The target is a Cro/C1-type helix-turn-helix DNA-binding domain-containing protein from Desulfotignum phosphitoxidans DSM 13687.

Target sequence: MKGKNLYQALSEEFENDIEYKIEYKILEITEQICSVMKERQITRAELSRKLGTSKTAVTKMLDGSTNFTLRRLIKIADALEKEFDIHLTRDPGEGLI

The starting design is an 86-residue minibinder: SELEYFKKRFKEKFDERKKNLISKPSKKEIEYEEEITKVLKSDPKDLDELVEAILKIYEKYKDLISRYMRLIMLSVIFEVLKEIFN

The predicted pose of the binder on its target:
Amino acid sequence: MKGKNLYQALSEEFENDIEYKIEYKILEITEQICSVMKERQITRAELSRKLGTSKTAVTKMLDGSTNFTLRRLIKIADALEKEFDIHLTRDPGEGLI
Amino acid sequence: SELEYFKKRFKEKFDERKKNLISKPSKKEIEYEEEITKVLKSDPKDLDELVEAILKIYEKYKDLISRYMRLIMLSVIFEVLKEIFN
Repeated sequence: MKGKNLYQALSEEFENDIEYKIEYKILEITEQICSVMKERQITRAELSRKLGTSKTAVTKMLDGSTNFTLRRLIKIADALEKEFDIHLTRDPGEGLI
Repeated sequence: SELEYFKKRFKEKFDERKKNLISKPSKKEIEYEEEITKVLKSDPKDLDELVEAILKIYEKYKDLISRYMRLIMLSVIFEVLKEIFN
């Protein structure tokens, strides 16, 4: 099963590259924010008003390259009427089956 | 088949995540997407050949495209492979 070996190799690569882990988590968080905005039909203009910032600043925040501070994440969650939670989960590698 | 499942799911997820892009794609990003489309329409021997072809396109463009476009590729490949093998 060559495809399973590729899956395992990619999974190990992700677990061993701290910079990739950081970038991937930023992507995941950004996508969660965008998903909530889409679900609730909140535009970037509306989010900017809720945050007291410019639409340009929101656009840069959501371009997938922003390393969020905890302060910023909580303010975004509050503006979207969501709670922000963080959990330290499994030991590295336990997610592989 | 795993190959047909990968093609379908990869295209669905890749297209879905692209619509989260904030800015217009650059000229290089358009080329990148066109190369991926060509590979998805090709006739690879198996799943490994398809994924390797996609990764070659990624390696060719990774320093020429936005960070978001780059990360979407890797994450979608991993997610679809996880669906197949988990």

The site runs along the target's helices from L6 to K38 and extends to the loop around G64. The binder meets it mainly through helix 4. All structures and binding changes described here are computed, not measured.

Trial 1 makes the replacements I72G, L74Y and L81M, and the variant is predicted to perform on par with the running best, here the starting design. Y74 adds contacts with target L10, F14 and E13 for no net gain, while M81 covers target L6 and Y7 as leucine did.

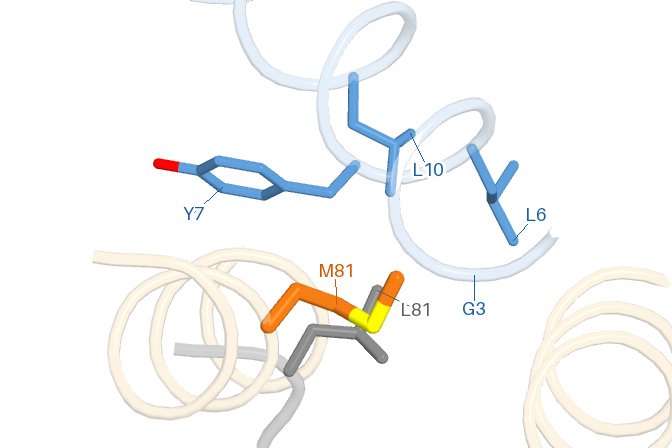
L81M beside target L6 and Y7, with the old side chain gray, the new one orange and target residues blue. Only one of the repeated predictions is pictured each time, with dashes for its possible hydrogen bonds; some don't hold up in repeat predictions, and the text doesn't count them.

In trial 2, with D48N, L74R and F78L, the binder is predicted to bind more tightly. R74 keeps leucine's contact with target Y20, adds F14 and forms salt bridges with D17 and E23, so its long stem and charged tip plausibly suit this aromatic and acidic patch. L78 retains phenylalanine's contacts with target Y7, L10, S11 and F14, while N48 gives up those with target K2 and G3. All three replacements are carried forward.

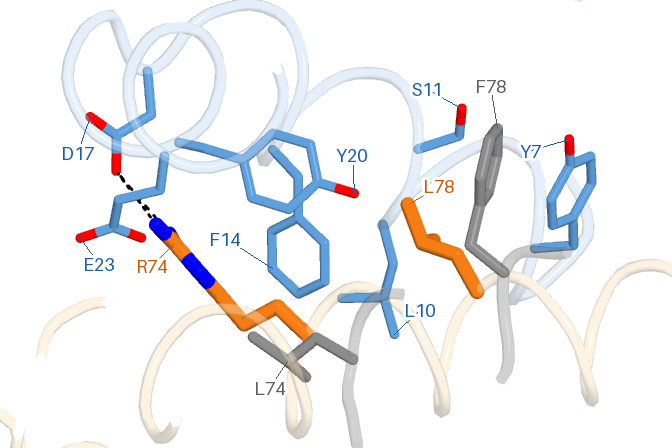
F78L and L74R among target Y7, F14, D17, Y20 and E23.

Bearing I22Y and R74P in trial 3, the binder is expected to bind less strongly. Y22 loses target R44, P74 loses the salt bridges, and the pose shifts. Proline may also distort helix 4.

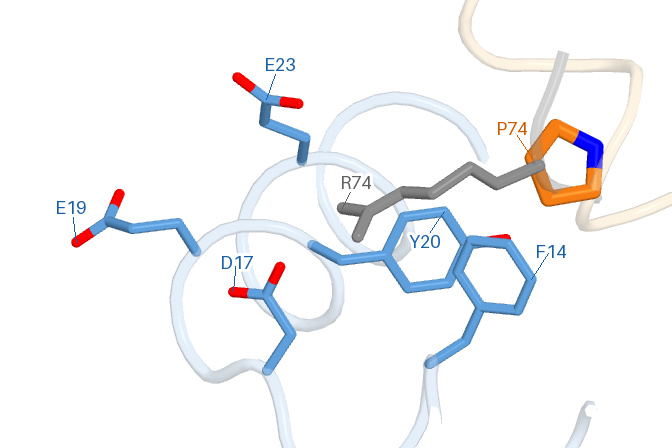
R74P near target F14, D17, Y20 and E23.

With R70L and K82N in trial 4, the modelled grip loosens. Leucine cannot keep the salt bridge from position 70 to target E23. N82 stays against target Y7 and adds a hydrogen bond to it, which apparently does not compensate.

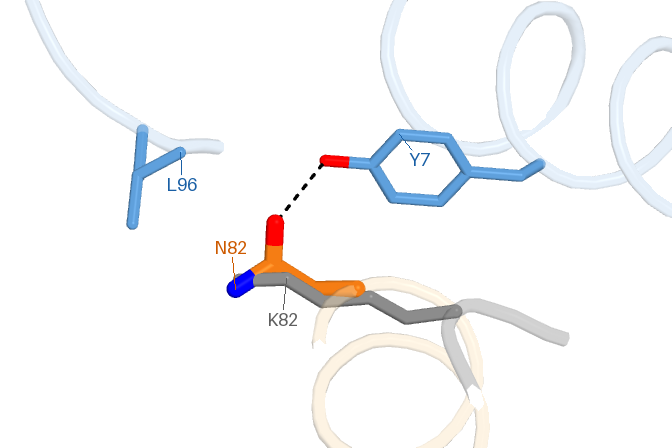
K82N beside target Y7 and L96.

In trial 5, the L21N, R70S and L81R variant is predicted to perform far worse than the running best. No reliable pose emerges, so its contacts are unknown. Placing a charge where L81 lay against target L6 and Y7 is one possible cause, and removing the partner of target E23 is another.

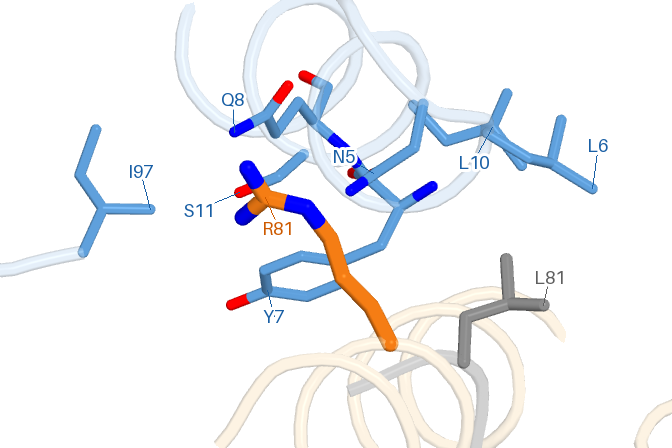
L81R near target L6 and Y7, with the variant laid onto the earlier design's pose.

Trial 6 introduces Y68S, R70K and L71I, and predicted binding is about as tight as before. S68 trades packing on target L27 for hydrogen bonds to the backbone of D63 and G64, and I71 keeps leucine's contacts. K70 has no lasting partner, suggesting that the bridge to target E23 can be spared in this combination.

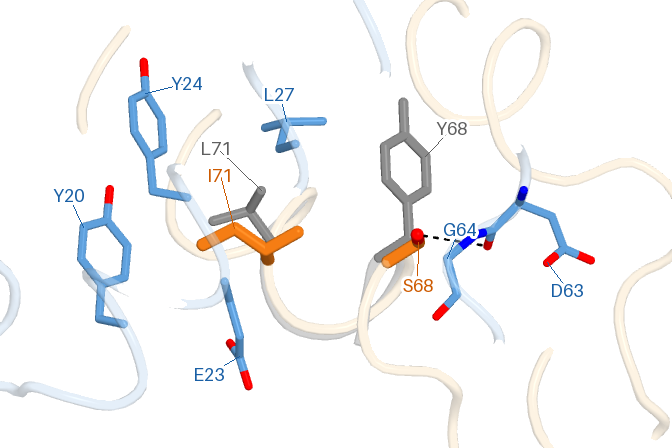
L71I and Y68S near target Y20, Y24, L27, D63 and G64.

Bearing Y68V, L71A and F85Y in trial 7, the binder is predicted to bind far more strongly. V68 keeps target L27 and D63 and adds T30. A71 retains target E23 and L27 but releases Y20 and Y24, while Y85 keeps phenylalanine's contacts. Binder I22 now rests on target C34 and M37, and binder K19 makes a backbone hydrogen bond to K38. Smaller side chains may let the helix settle differently, though no single replacement can be credited. All three are kept.

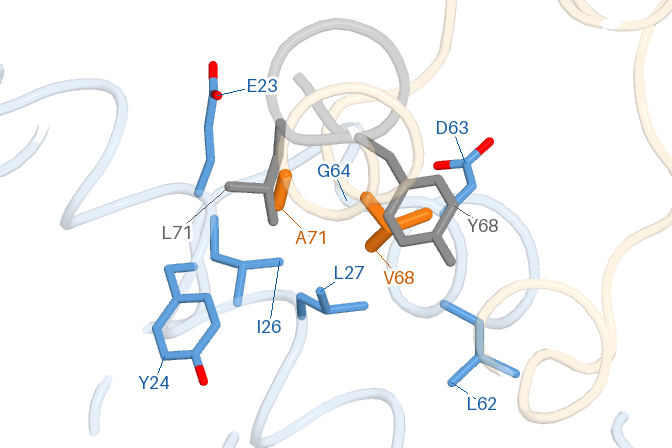
Y68V and L71A facing target E23, L27 and D63.

The computed grip loosens with I22W and A71V in trial 8. W22 leaves target C34 and reaches R44, L62 and D63, and V71 regains target Y20 and Y24. Binder S66 and R67, however, lose contacts with target D63, so the added bulk may unseat this end of the interface.

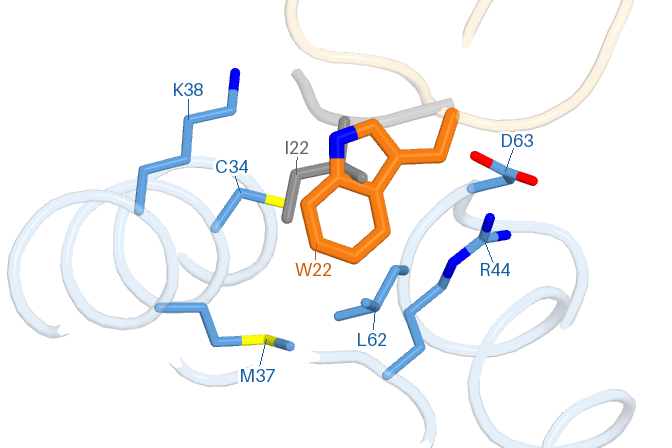
I22W among target C34, M37, K38, R44 and L62.

In trial 9, the Y58K, R74E and K82F variant is predicted to perform worse than the running best. E74 still lies on target F14 and Y20, but the salt bridges give way to likely repulsion from E23. K58 has no stable contact, and F82 meets target Y7 as lysine did.

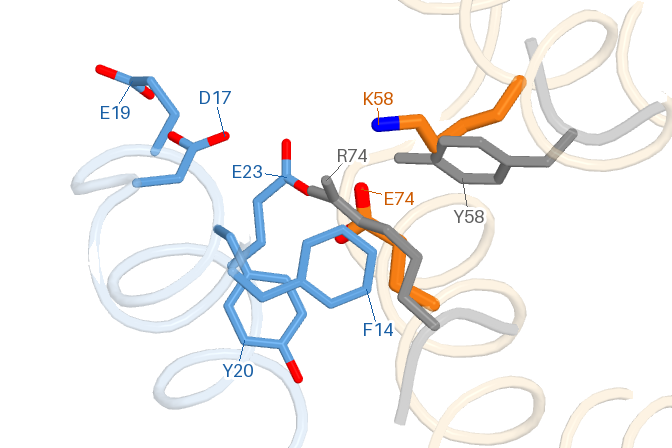
R74E and Y58K near target D17, Y20 and E23.

Trial 10 combines K19S, S66N and R74G, and the binder is expected to bind far more loosely. S19 loses the hydrogen bond to target K38, and N66 only grazes target D63. G74 forfeits the salt bridges and most of the packing on target F14 and Y20, and glycine may also weaken the helix.

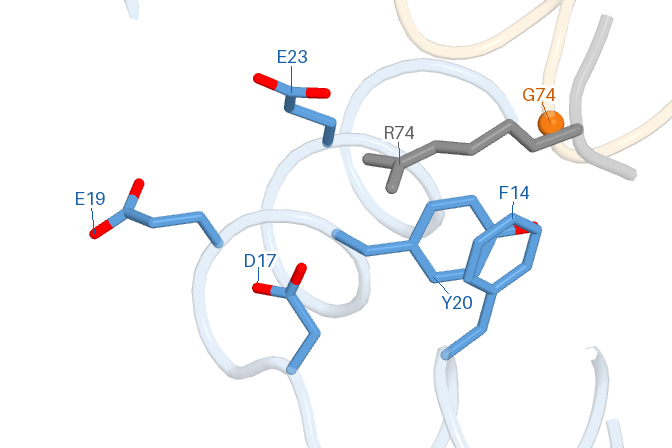
R74G opposite target F14, D17, Y20 and E23.

Bearing V68A, R74H and L78K in trial 11, the binder is predicted to bind far less strongly. A68 scarcely reaches target L27, and H74 lacks the salt bridges. K78 keeps target Y7 but loses L10, S11 and F14, probably because a charge fits this largely nonpolar patch poorly.

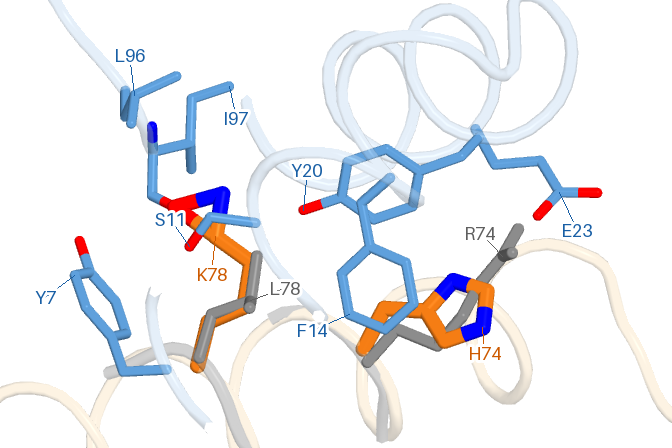
L78K and R74H near target Y7, S11, F14 and Y20.

With R17Y, L21I and R74Y in trial 12, the modelled grip loosens. Y17 exchanges a salt bridge with target E31 for packing, and Y74 replaces its salt bridges with a hydrogen bond to target E23. I21 gains target E31 and R44, but binder I22 slips off C34 and M37.

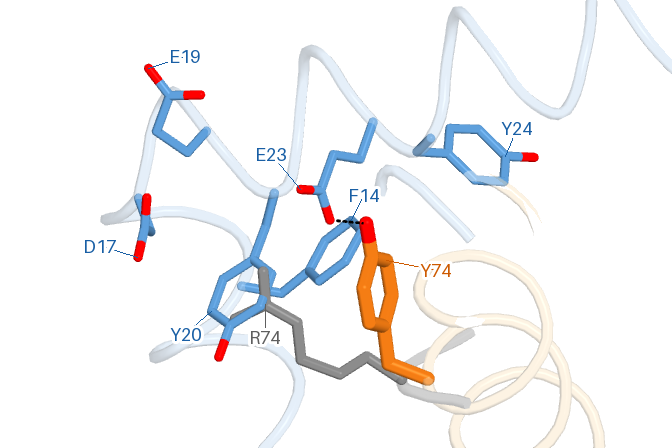
R74Y beside target F14, D17, Y20 and E23.

In trial 13, the K24I and S75T variant is predicted to perform better than the running best. T75 stays on target Y24 and adds a hydrogen bond to Y20, and threonine's methyl and hydroxyl groups plausibly suit these tyrosines. I24, previously without a partner, only brushes target R44, which binder I22 now contacts. Both replacements are carried forward.

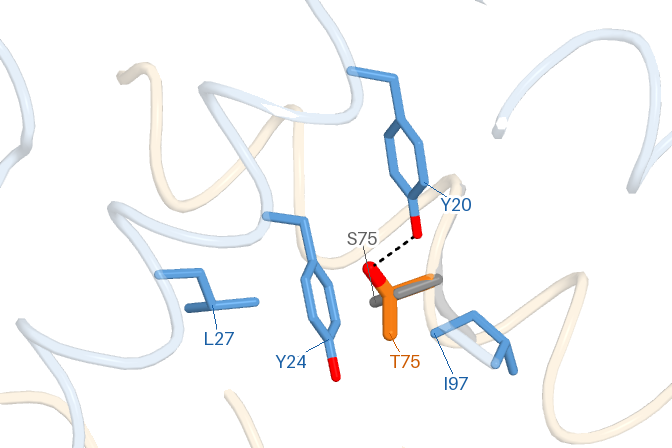
S75T beside target Y20 and Y24.

Trial 14 brings R67K, A71Q and R74L, and predicted binding is about as tight as for the running best. K67 keeps the backbone hydrogen bond to target D63, Q71 adds target Y20 and Y24, and L74 covers target F14 and Y20 without salt bridges. Those bridges therefore seem dispensable here, perhaps offset by the new packing, and position 71 can accept a longer side chain.

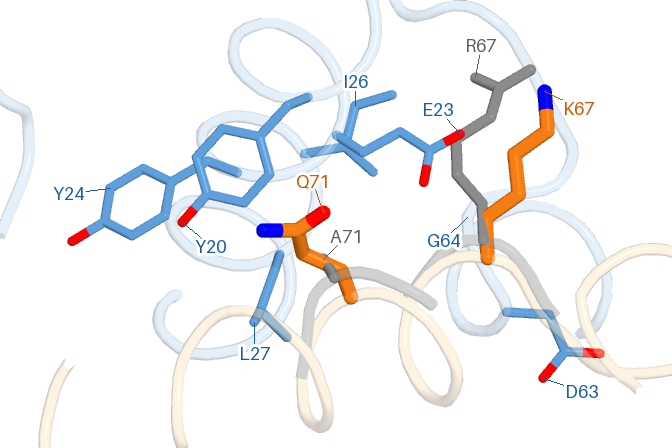
R67K and A71Q near target Y20, E23, Y24, D63 and G64.

Bearing S23F, Y58V and R70E in trial 15, the binder is expected to bind less strongly. F23 gains target D63, and V58 loses only a marginal contact. E70 puts a negative charge beside target E23, which also loses its bridge to binder R74, making repulsion a likely contributor.

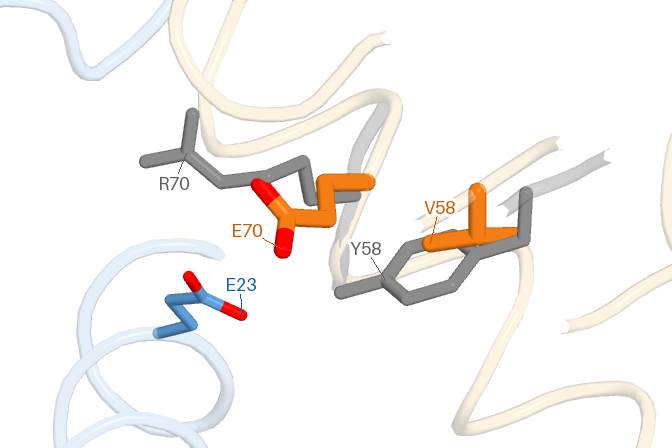
R70E and Y58V near target E23.

The computed grip loosens with N20F, Y58H and E79V in trial 16. F20 packs against target C34, S35 and K38, but the backbone hydrogen bonds from positions 19 and 20 to K38 disappear, and binder I22 leaves C34 and M37. The ring may displace this segment. V79 largely lets go of target I97, and H58 has no partner.

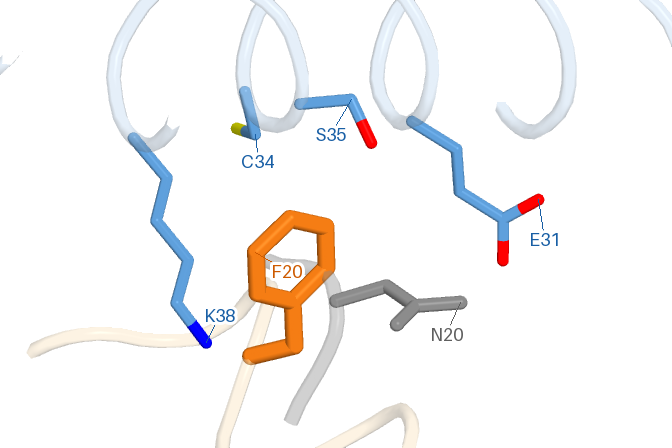
N20F against target C34, S35 and K38.

In trial 17, the R17I, V68A and L78R variant is predicted to perform far worse than the running best. I17 loses the bridge to target E31, and A68 leaves target L27 and T30. R78 gains a salt bridge with target E15 but abandons L10, S11 and I97, suggesting that charge pairing is a poor substitute for nonpolar packing here.

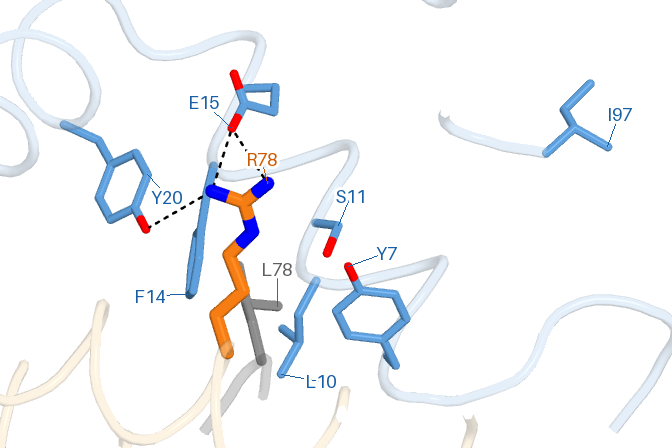
L78R among target Y7, L10, F14, E15 and Y20.

Trial 18 makes I22V, R70D and R74H, and the binder is predicted to bind far more loosely. The shorter V22 no longer reaches target M37 or R44. D70 sets a like charge beside target E23 while H74 loses the salt bridges, so the losses probably compound.

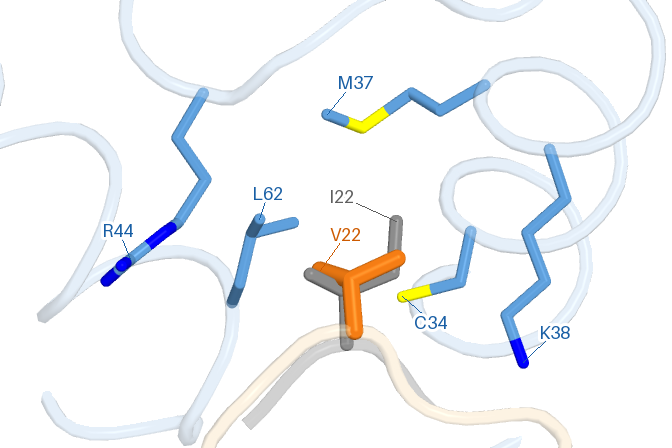
I22V near target C34, M37, K38 and R44.

The best design overall is that of trial 13, which carries K24I, D48N, Y68V, L71A, L74R, S75T, F78L and F85Y. It is predicted to bind far better than the start, with a confidently modelled interface.

Final sequence: SELEYFKKRFKEKFDERKKNLISIPSKKEIEYEEEITKVLKSDPKDLNELVEAILKIYEKYKDLISRVMRAIMRTVILEVLKEIYN

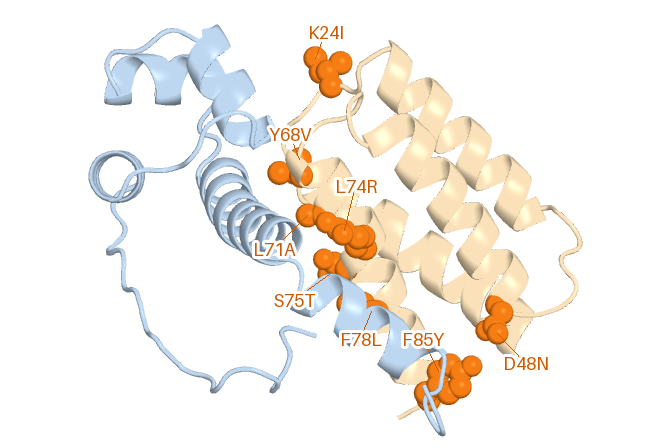
The final complex, with the target pale blue, the binder pale orange and side chains that differ from the start as orange spheres.

Since the replacements came in groups, the preferences of single positions remain inferences. The predictions favor a binder whose helix 4 covers the target's nonpolar patches, with leucine at 78 against target Y7, L10 and F14, and a nonpolar residue at 81 and an aromatic one at 85 against L6 and Y7. Near target L27, they favor valine at 68 with alanine at 71, although glutamine at 71 is tolerated in one combination. Threonine at 75 suits target Y20 and Y24. Arginines at 70 and 74 complement target E23 and D17, though lysine at 70 and leucine at 74 each appear in a variant with no predicted loss. Outside this helix, the favored arrangement keeps binder R17 paired with target E31, I22 on C34 and M37, and backbone hydrogen bonds to K38.

The predictions disfavor acidic residues at 70 or 74, proline, glycine or histidine at 74, positive charges at 78 or 81, alanine at 68, and aromatic rings at 20 or 22.